User: Which surface of the UPF0235 protein A2103_04590, from Gammaproteobacteria, does this nanobody cover?

Target: MRSDNFYHWEKENLIVQVHAQPRAKRDEIAGVYDHALKVRIKAPPVDGKANDYLCRFLADQFEVPIRQVILKSGEHDRKKRFQIHAPQKLPKEISADDKQNRTR

Starting nanobody: EVQLQASGGGLVQAGGSLRLSCAASGSKFKTMVWAWYRQSPGKERELVAKSGPYYTEYADSVKGRFTISNDAAKNTVDLQMNSLKPEDTAVYYCNALIPVYYSGTNDLEEVWGQGTQVTVSS

A model of the two together, with the target as the first chain:
């Protein structure tokens, strides 16, 4: 299992570090780099527009309403921390809360 | 209108089992988080179990005895209650967080079911 330093669970909330890469050719989750989930987005690197675009992309990927994706820190930084309330889908890099998984 | 219909309560002897069920109707969206709460006379309502696709939580007093499970296709949640004790006697309420869309936004709405009485005799 890869390092889980880039995310943790607070009850049903997923807290995740994201490294945003704007001006990409396509929107995608590009793996884990430097303790963050690398996310490429087509949006330009203009703070308000990039952040809005990123929130919509994450909401789609985690299958939650957009208001359930909350930027917690890093508004003006490529490395951002998000809270995602009750995600309905997880990318392959993120595992469910380990508390419900006893030793297998 | 989204409505939650709970069932399965009743009277049971200590050590026995009951299965509560709750179904959501009137929603075009599946429930994102299910929960069971209970309230004993003179006490505040407390969380018993909460479940989403990647998250499950139990009150310490019920761990190992109760199991929450859901069926996304039927939009239902169950609570299997084993090894029941008199202190489990309470009115049990199901609770759901369900997506809604209004005014150009979508968000979650919390919906409560009516209570169902569980009585555990010693």
């Amino acid at each position: 299992m890869r390092s889980d330093n880039f995310y943790h669970w607070e009850k049903e909330n997923l807290i995740v570090q994201v490294h945003a890469q704007p001006r990409a050719k396509r929107d995608e989750i590009a793996g884990v780099y430097d303790h963050a989930l690398k996310v490429r987005i087509k949006a330009p690197p203009v703070d308000g527009k990039a952040n809005d675009y990123l929130c919509r992309f994450l909401a789609d990927q985690f299958e939650v309403p957009i208001r359930q994706v909350i930027l917690k820190s890093g508004e003006h930084d490529r490395k951002k921390r998000f809270q995602i309330h009750a995600p309905q889908k997880l990318p392959k890099e993120i595992s469910a809360d380990d508390k419900q998984n006893r030793t297998r | 209108e989204v409505q939650l219909q709970a069932s399965g309560g009743g009277l049971v002897q200590a050590g026995g089992s009951l299965r509560l069920s709750c179904a959501a109707s009137g929603s075009k969206f599946k429930t994102m988080v299910w929960a069971w709460y209970r309230q004993s006379p003179g006490k505040e309502r407390e969380l018993v179990a909460k479940s989403g696709p990647y998250y499950t939580e139990y009150a310490d007093s019920v761990k190992g005895r109760f199991t929450i499970s859901n069926d996304a296709a039927k939009n239902t949640v169950d609570l299997q209650m084993n090894s029941l004790k008199p202190e489990d006697t309470a009115v049990y309420y199901c609770n759901a967080l369900i997506p809604v869309y209004y005014s150009g936004t979508n968000d979650l709405e919390e919906v409560w079911g009516q209570g169902t009485q569980v009585t555990v005799s010693s």

Expert: It covers several loops and parts of a strand and a helix. With each chain numbered sequentially, the binder's CDR2 meets target Trp9, Lys11, Glu12 and the loop from Pro87 to Leu90. CDR1 touches target Val64, Pro65 and Gln88, while CDR3 lies against Pro65, Arg67 and Gln68. All structures and outcomes here are computed, not measured.

User: The first step swaps binder Tyr55 to His and Glu57 to Gln. What happens?

Expert: Tyr55 rests against target Lys11 and Glu12, and Glu57 forms a salt bridge with that lysine. The pair underperforms the start by a wide margin in silico, with no reliable pose. Losing the charge pairing may contribute, but the swaps are not separated.

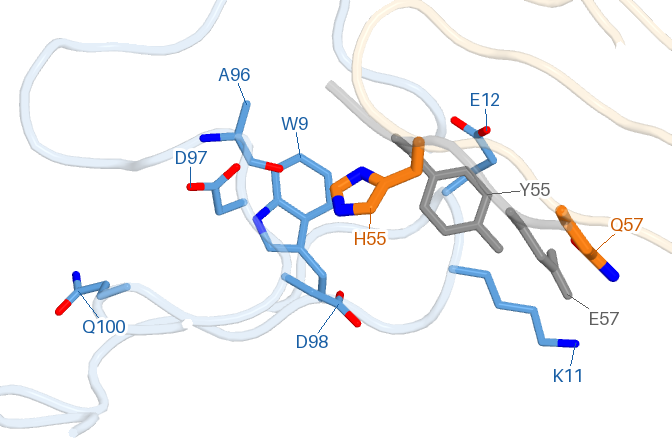
Binder Tyr55 to His and Glu57 to Gln, with old side chains gray, new ones orange, and target residues, including Lys11 and Glu12, blue. Throughout, dashed lines are the polar contacts of just the one model drawn; the text counts only contacts that most of the models share.

User: What about binder Tyr54 to Leu?

Expert: Tyr54 nestles among target Trp9, Pro87, Gln88, Lys89, Leu90 and Ala96, and its backbone hydrogen-bonds to that of target Asp97. Leucine heavily underperforms in silico. No clear binding mode emerges, perhaps because a branched chain cannot replace a flat ring.

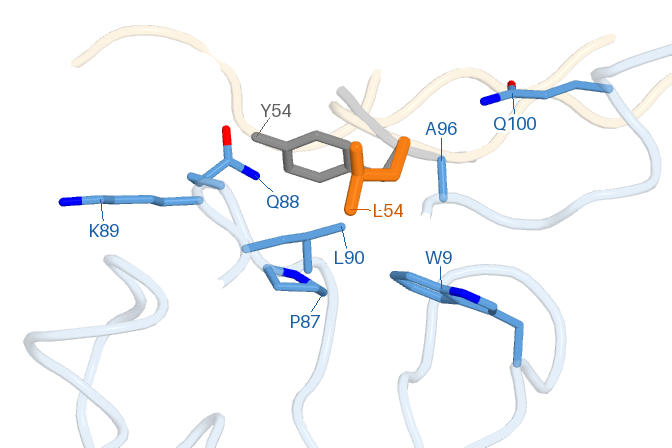
Tyr54 to Leu, overlaid on the earlier pose near target Trp9 and Leu90.

User: And binder Tyr54 to Phe with Tyr55 to Thr?

Expert: These tyrosines cover the target's Trp9 patch and Lys11–Glu12 loop, respectively. In silico, the combination greatly underperforms. It has no dependable pose, and neither swap can be blamed individually.

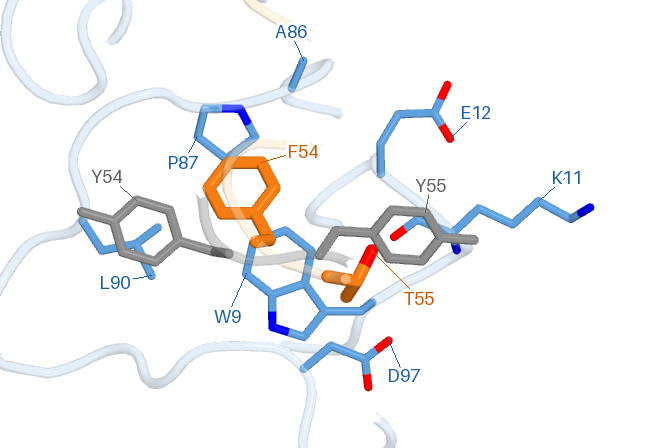
Tyr54 to Phe and Tyr55 to Thr, overlaid on the earlier pose near target Trp9 and Lys11.

User: How does binder Tyr55 to Glu fare?

Expert: Replacing the ring that lies on target Lys11 and Glu12 makes the design underperform sharply in silico. Its placement becomes uncertain, possibly reflecting lost packing and repulsion from Glu12.

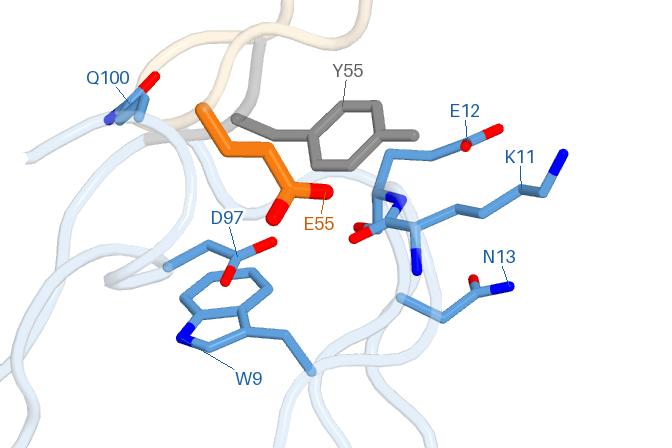
Tyr55 to Glu, overlaid on the earlier pose near target Lys11 and Glu12.

User: What about binder Tyr54 to Phe with Asn106 to Phe?

Expert: Tyr54 occupies the target's Trp9 patch, while Asn106, in CDR3, touches target Pro65. This step underperforms severely in silico. Without a trustworthy pose, the cause stays unresolved.

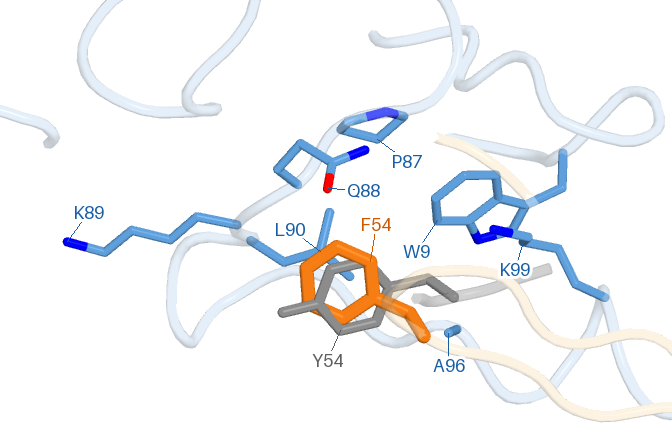
Tyr54 to Phe beside target Trp9, Pro87 and Leu90.

User: And binder Val33 to Ile with Pro53 to Arg?

Expert: Val33, in CDR1, only grazes target Ala86, and Pro53, in CDR2, leans on target Gln88. Together the swaps strongly outperform the start in silico, and both carry forward in the best design so far.

Ile33 packs against target Glu12 and Ala86. Arg53 keeps the Gln88 contact and hydrogen-bonds to its backbone, while binder Met32 loses its backbone hydrogen bond to Gln88. Fuller packing and the new bond may both help, though their shares are unknown.

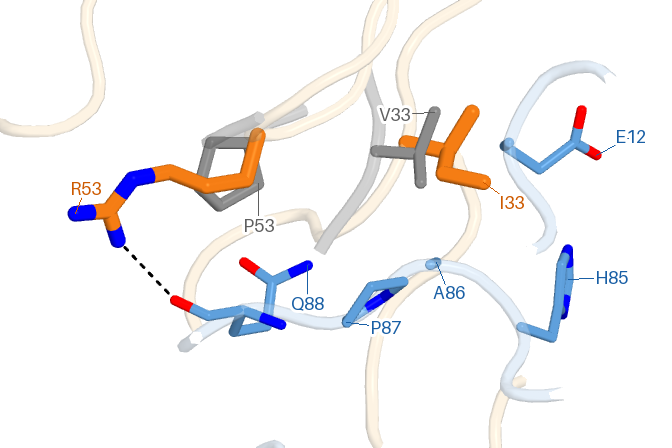
Val33 to Ile and Pro53 to Arg beside target Glu12, Ala86 and Gln88.

User: On that design, what does binder Tyr54 to Lys do?

Expert: It removes the ring between target Trp9 and the Pro87–Leu90 loop, and greatly underperforms in silico. No convincing pose remains, plausibly because a flexible, charged chain suits this largely nonpolar patch poorly.

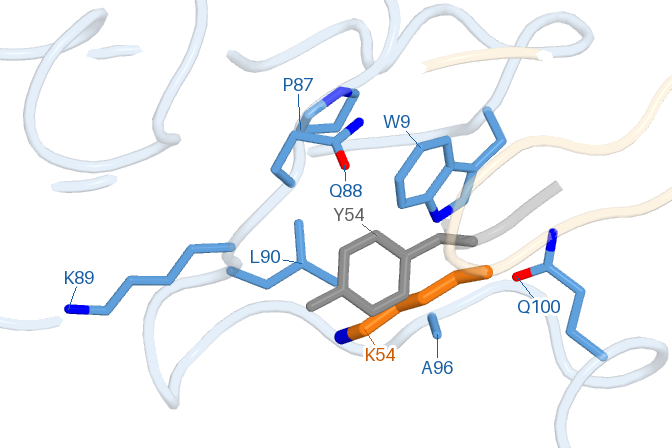
Tyr54 to Lys, overlaid on the earlier pose near target Trp9 and Lys89.

User: What about binder Tyr55 to Thr alone?

Expert: Tyr55 still lies on target Lys11 and Glu12. Threonine underperforms the best design so far in silico. It keeps both contacts and adds target Trp9, while binder Tyr54 gains a backbone hydrogen bond with target Asp97, so the contacts do not explain the decline.

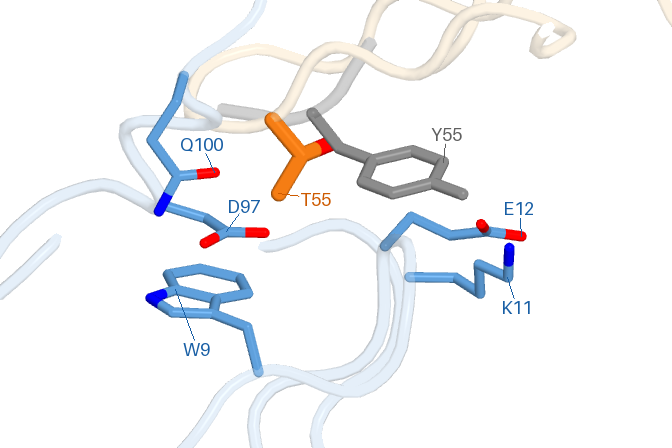
Tyr55 to Thr beside target Trp9, Lys11 and Glu12.

User: And binder Glu57 to Asp?

Expert: Glu57 pairs with target Lys11. The shorter acid underperforms by a large margin in silico. The salt bridge survives, but binder Arg53 loses its hydrogen bond to target Gln88, suggesting that the shorter reach may pull CDR2 out of position.

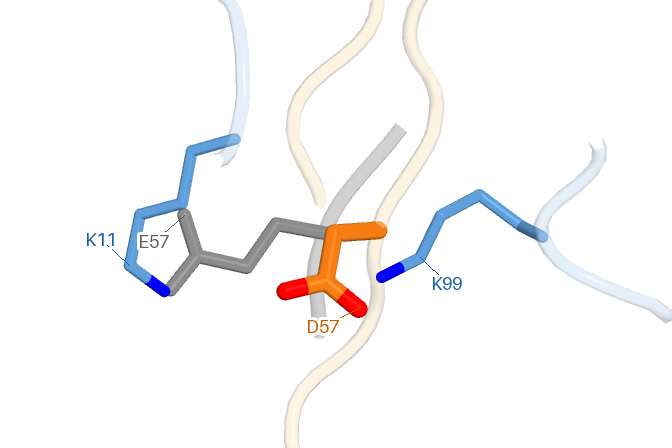
Glu57 to Asp beside target Lys11 and Lys99.

User: How about binder Met32 to Ala with Tyr55 to Thr?

Expert: Met32 contacts target Val64, Pro65 and Gln88, and Tyr55 covers target Lys11 and Glu12. In silico, this step underperforms heavily and yields no reliable pose. The threonine alone costs less, which suggests that trimming Met32 adds to the damage.

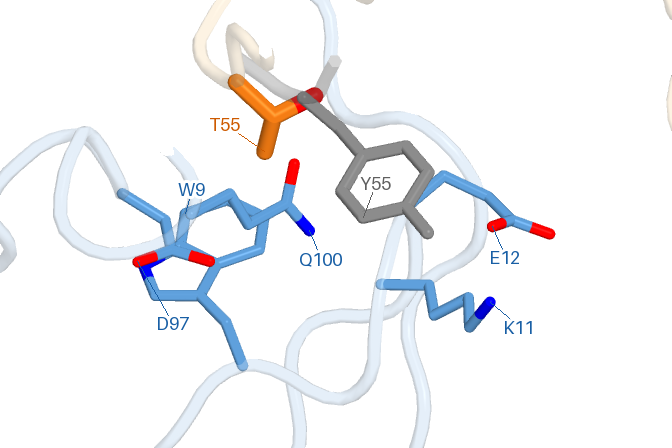
Tyr55 to Thr near target Lys11 and Glu12.

User: What follows from binder Ile33 to Arg with Thr56 to His?

Expert: Ile33 sits against target Glu12 and Ala86, whereas Thr56 just brushes target Gln100. The variant underperforms severely in silico, with its placement unresolved. Arginine may crowd the space by Ala86, but histidine could also be responsible.

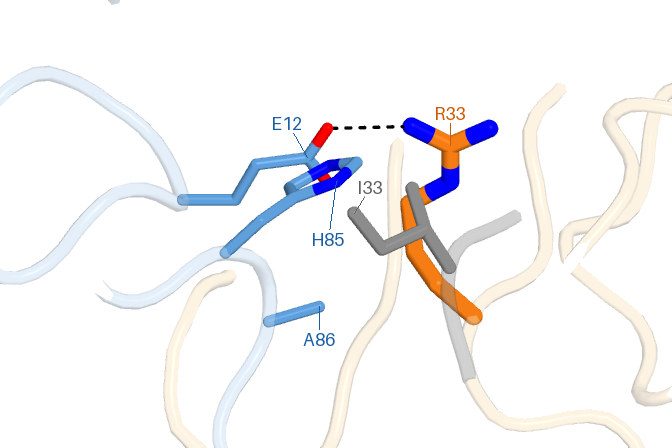
Ile33 to Arg beside target Glu12, His85 and Ala86.

User: And binder Asp107 to Glu?

Expert: In the best design so far, this CDR3 aspartate forms a salt bridge with target Arg67. Glutamate performs about equally in silico and is not kept. The pose shifts, and Glu107 both packs and pairs with Arg67, so either acid seems acceptable.

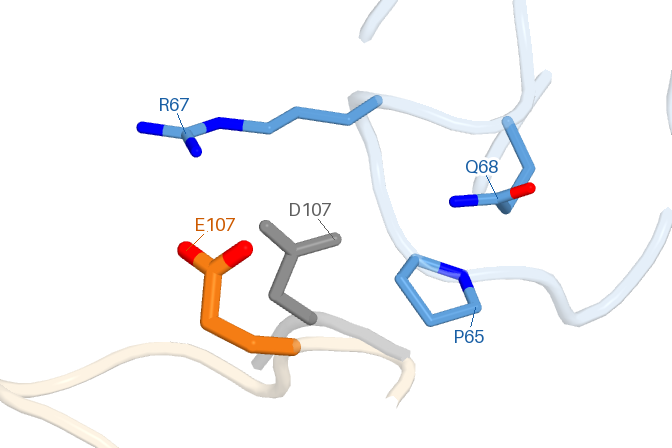
Asp107 to Glu beside target Pro65, Arg67 and Gln68.

User: What does binder Tyr54 to Glu do?

Expert: An acid replaces the ring touching target Trp9, Leu90 and their neighbors, and the design greatly underperforms in silico. No settled pose appears, and burying a charge there is probably costly.

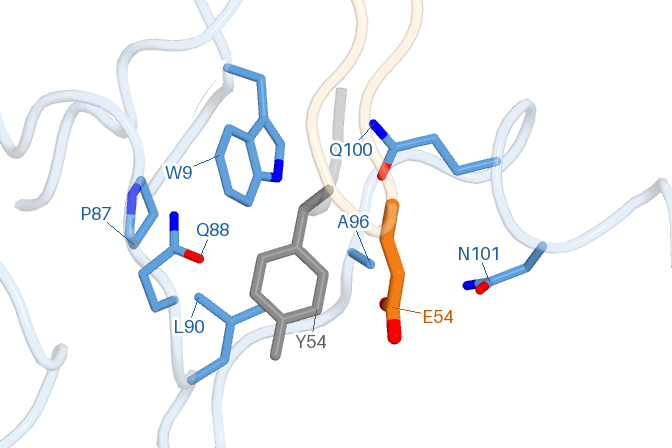
Tyr54 to Glu, overlaid on the earlier pose near target Trp9 and Leu90.

User: And binder Tyr54 to Glu together with Leu108 to Thr?

Expert: Tyr54 fills the target's Trp9 patch, and Leu108, in CDR3, rests on target Pro65 and Gln68. This pair also underperforms sharply in silico, without a credible pose. Glutamate alone does likewise, so little is learned about Leu108.

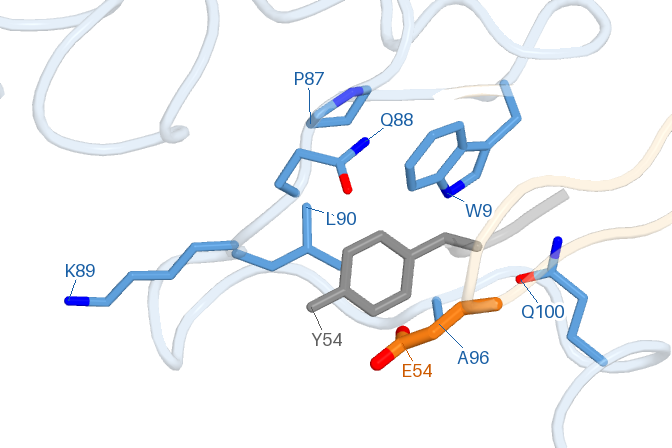
Tyr54 to Glu, overlaid on the earlier pose near target Trp9 and Lys89.

User: How does binder Tyr55 to Trp fare?

Expert: Enlarging the ring over target Lys11 and Glu12 leaves the design heavily underperforming in silico. Tryptophan touches both, and binder Thr56 gains contact with target Asn101, so the contacts offer no clear explanation.

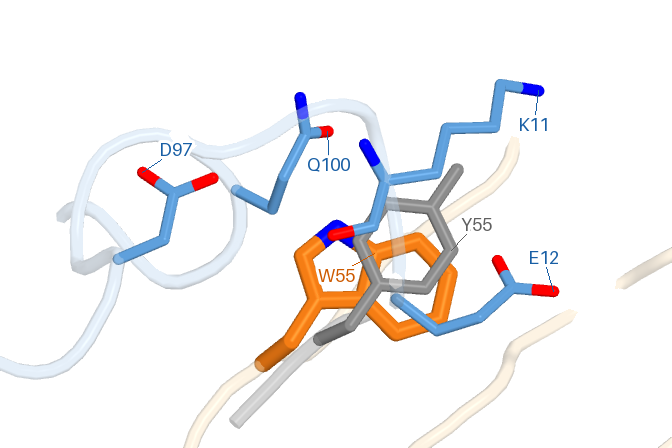
Tyr55 to Trp beside target Lys11 and Glu12.

User: And binder Tyr55 to His alone?

Expert: Here a smaller ring replaces the tyrosine on target Lys11 and Glu12. In silico, it underperforms by a wide margin. Both contacts persist, but binder Tyr54 loses touch with target Lys89. Tyrosine's particular shape may help seat this stretch of CDR2.

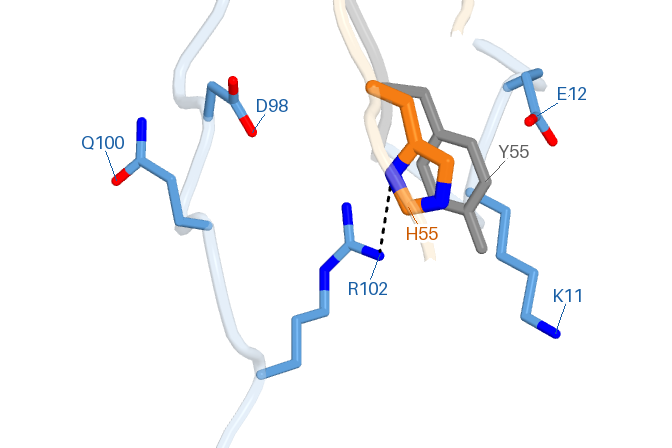
Tyr55 to His beside target Lys11 and Glu12.

User: What about binder Gly104 to Ser?

Expert: Gly104, in CDR3, has no lasting contact with the target. Serine outperforms it in silico and joins Ile33 and Arg53 in the best design so far. It makes no persistent contact either, so the gain may be indirect, perhaps through a less flexible loop.

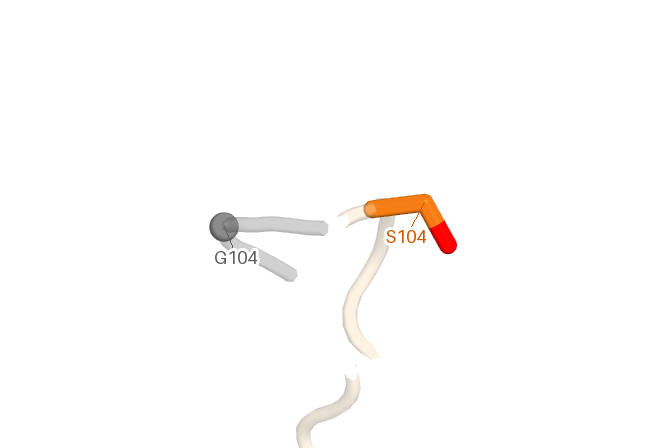
Gly104 to Ser, with the old binder overlaid on the new pose and no target residue close enough to draw.

User: On that design, what does binder Met32 to Ala do?

Expert: Met32 spans target Val64, Pro65 and Gln88. Alanine underperforms severely in silico. No dependable pose is found, probably because a methyl group cannot bridge the two target loops.

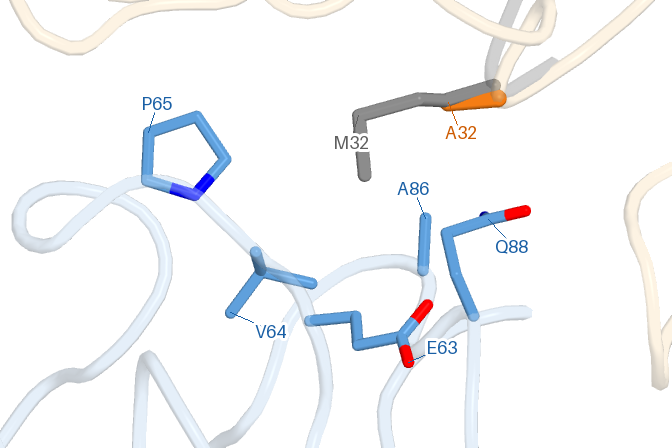
Met32 to Ala beside target Val64, Pro65 and Gln88.

User: And binder Tyr54 to Phe alone?

Expert: Tyr54 touches target Trp9, Pro87 through Leu90, and Ala96. Phenylalanine roughly matches it in silico and is not adopted. All those contacts remain, although binder Thr105 loses contact with target Arg67. In this design, the ring appears to matter more than its hydroxyl.

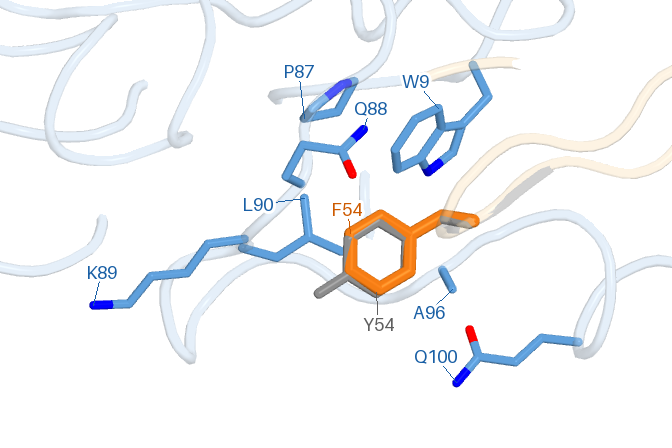
Tyr54 to Phe beside target Trp9, Leu90 and Ala96.

User: Which design is best overall?

Expert: The one carrying Val33 to Ile, Pro53 to Arg and Gly104 to Ser. It far outperforms the start in silico, and its interface is predicted with moderate confidence.

Final nanobody: EVQLQASGGGLVQAGGSLRLSCAASGSKFKTMIWAWYRQSPGKERELVAKSGRYYTEYADSVKGRFTISNDAAKNTVDLQMNSLKPEDTAVYYCNALIPVYYSSTNDLEEVWGQGTQVTVSS

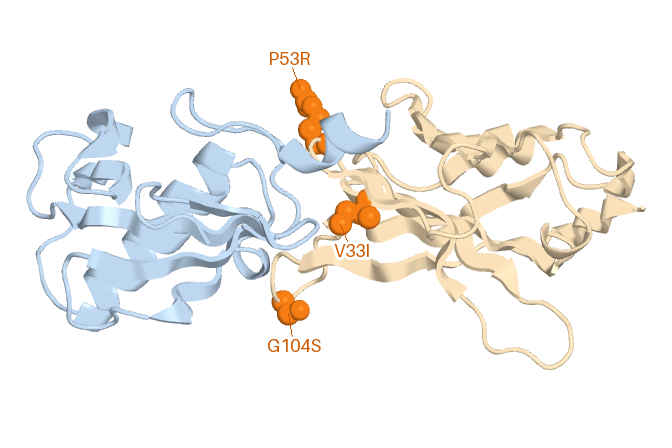
The final complex, with the target pale blue, the binder pale orange and the changed side chains as orange spheres.

User: What does this target want from a binder?

Expert: In CDR2, the predictions favor tyrosine or phenylalanine at binder position 54, against target Trp9 and the Pro87–Leu90 loop, though phenylalanine holds up only as a lone swap in the final design. Target Lys11 and Glu12 are best served by binder Tyr55, with salt bridges from binder Glu57 and Lys50, the latter never varied.

They also favor the long, nonpolar binder Met32 across target Val64, Pro65 and Gln88, and binder Ile33 and Arg53 as a pair, reaching target Ala86 and the Gln88 backbone. In CDR3, serine is preferred to glycine at 104, and either acid at 107 suits target Arg67.

The predictions argue against leucine or a charge at binder position 54, against His, Glu, Thr or Trp at 55, and against shortening Met32 or Glu57. Even a swap that keeps its own contacts can weaken predicted binding.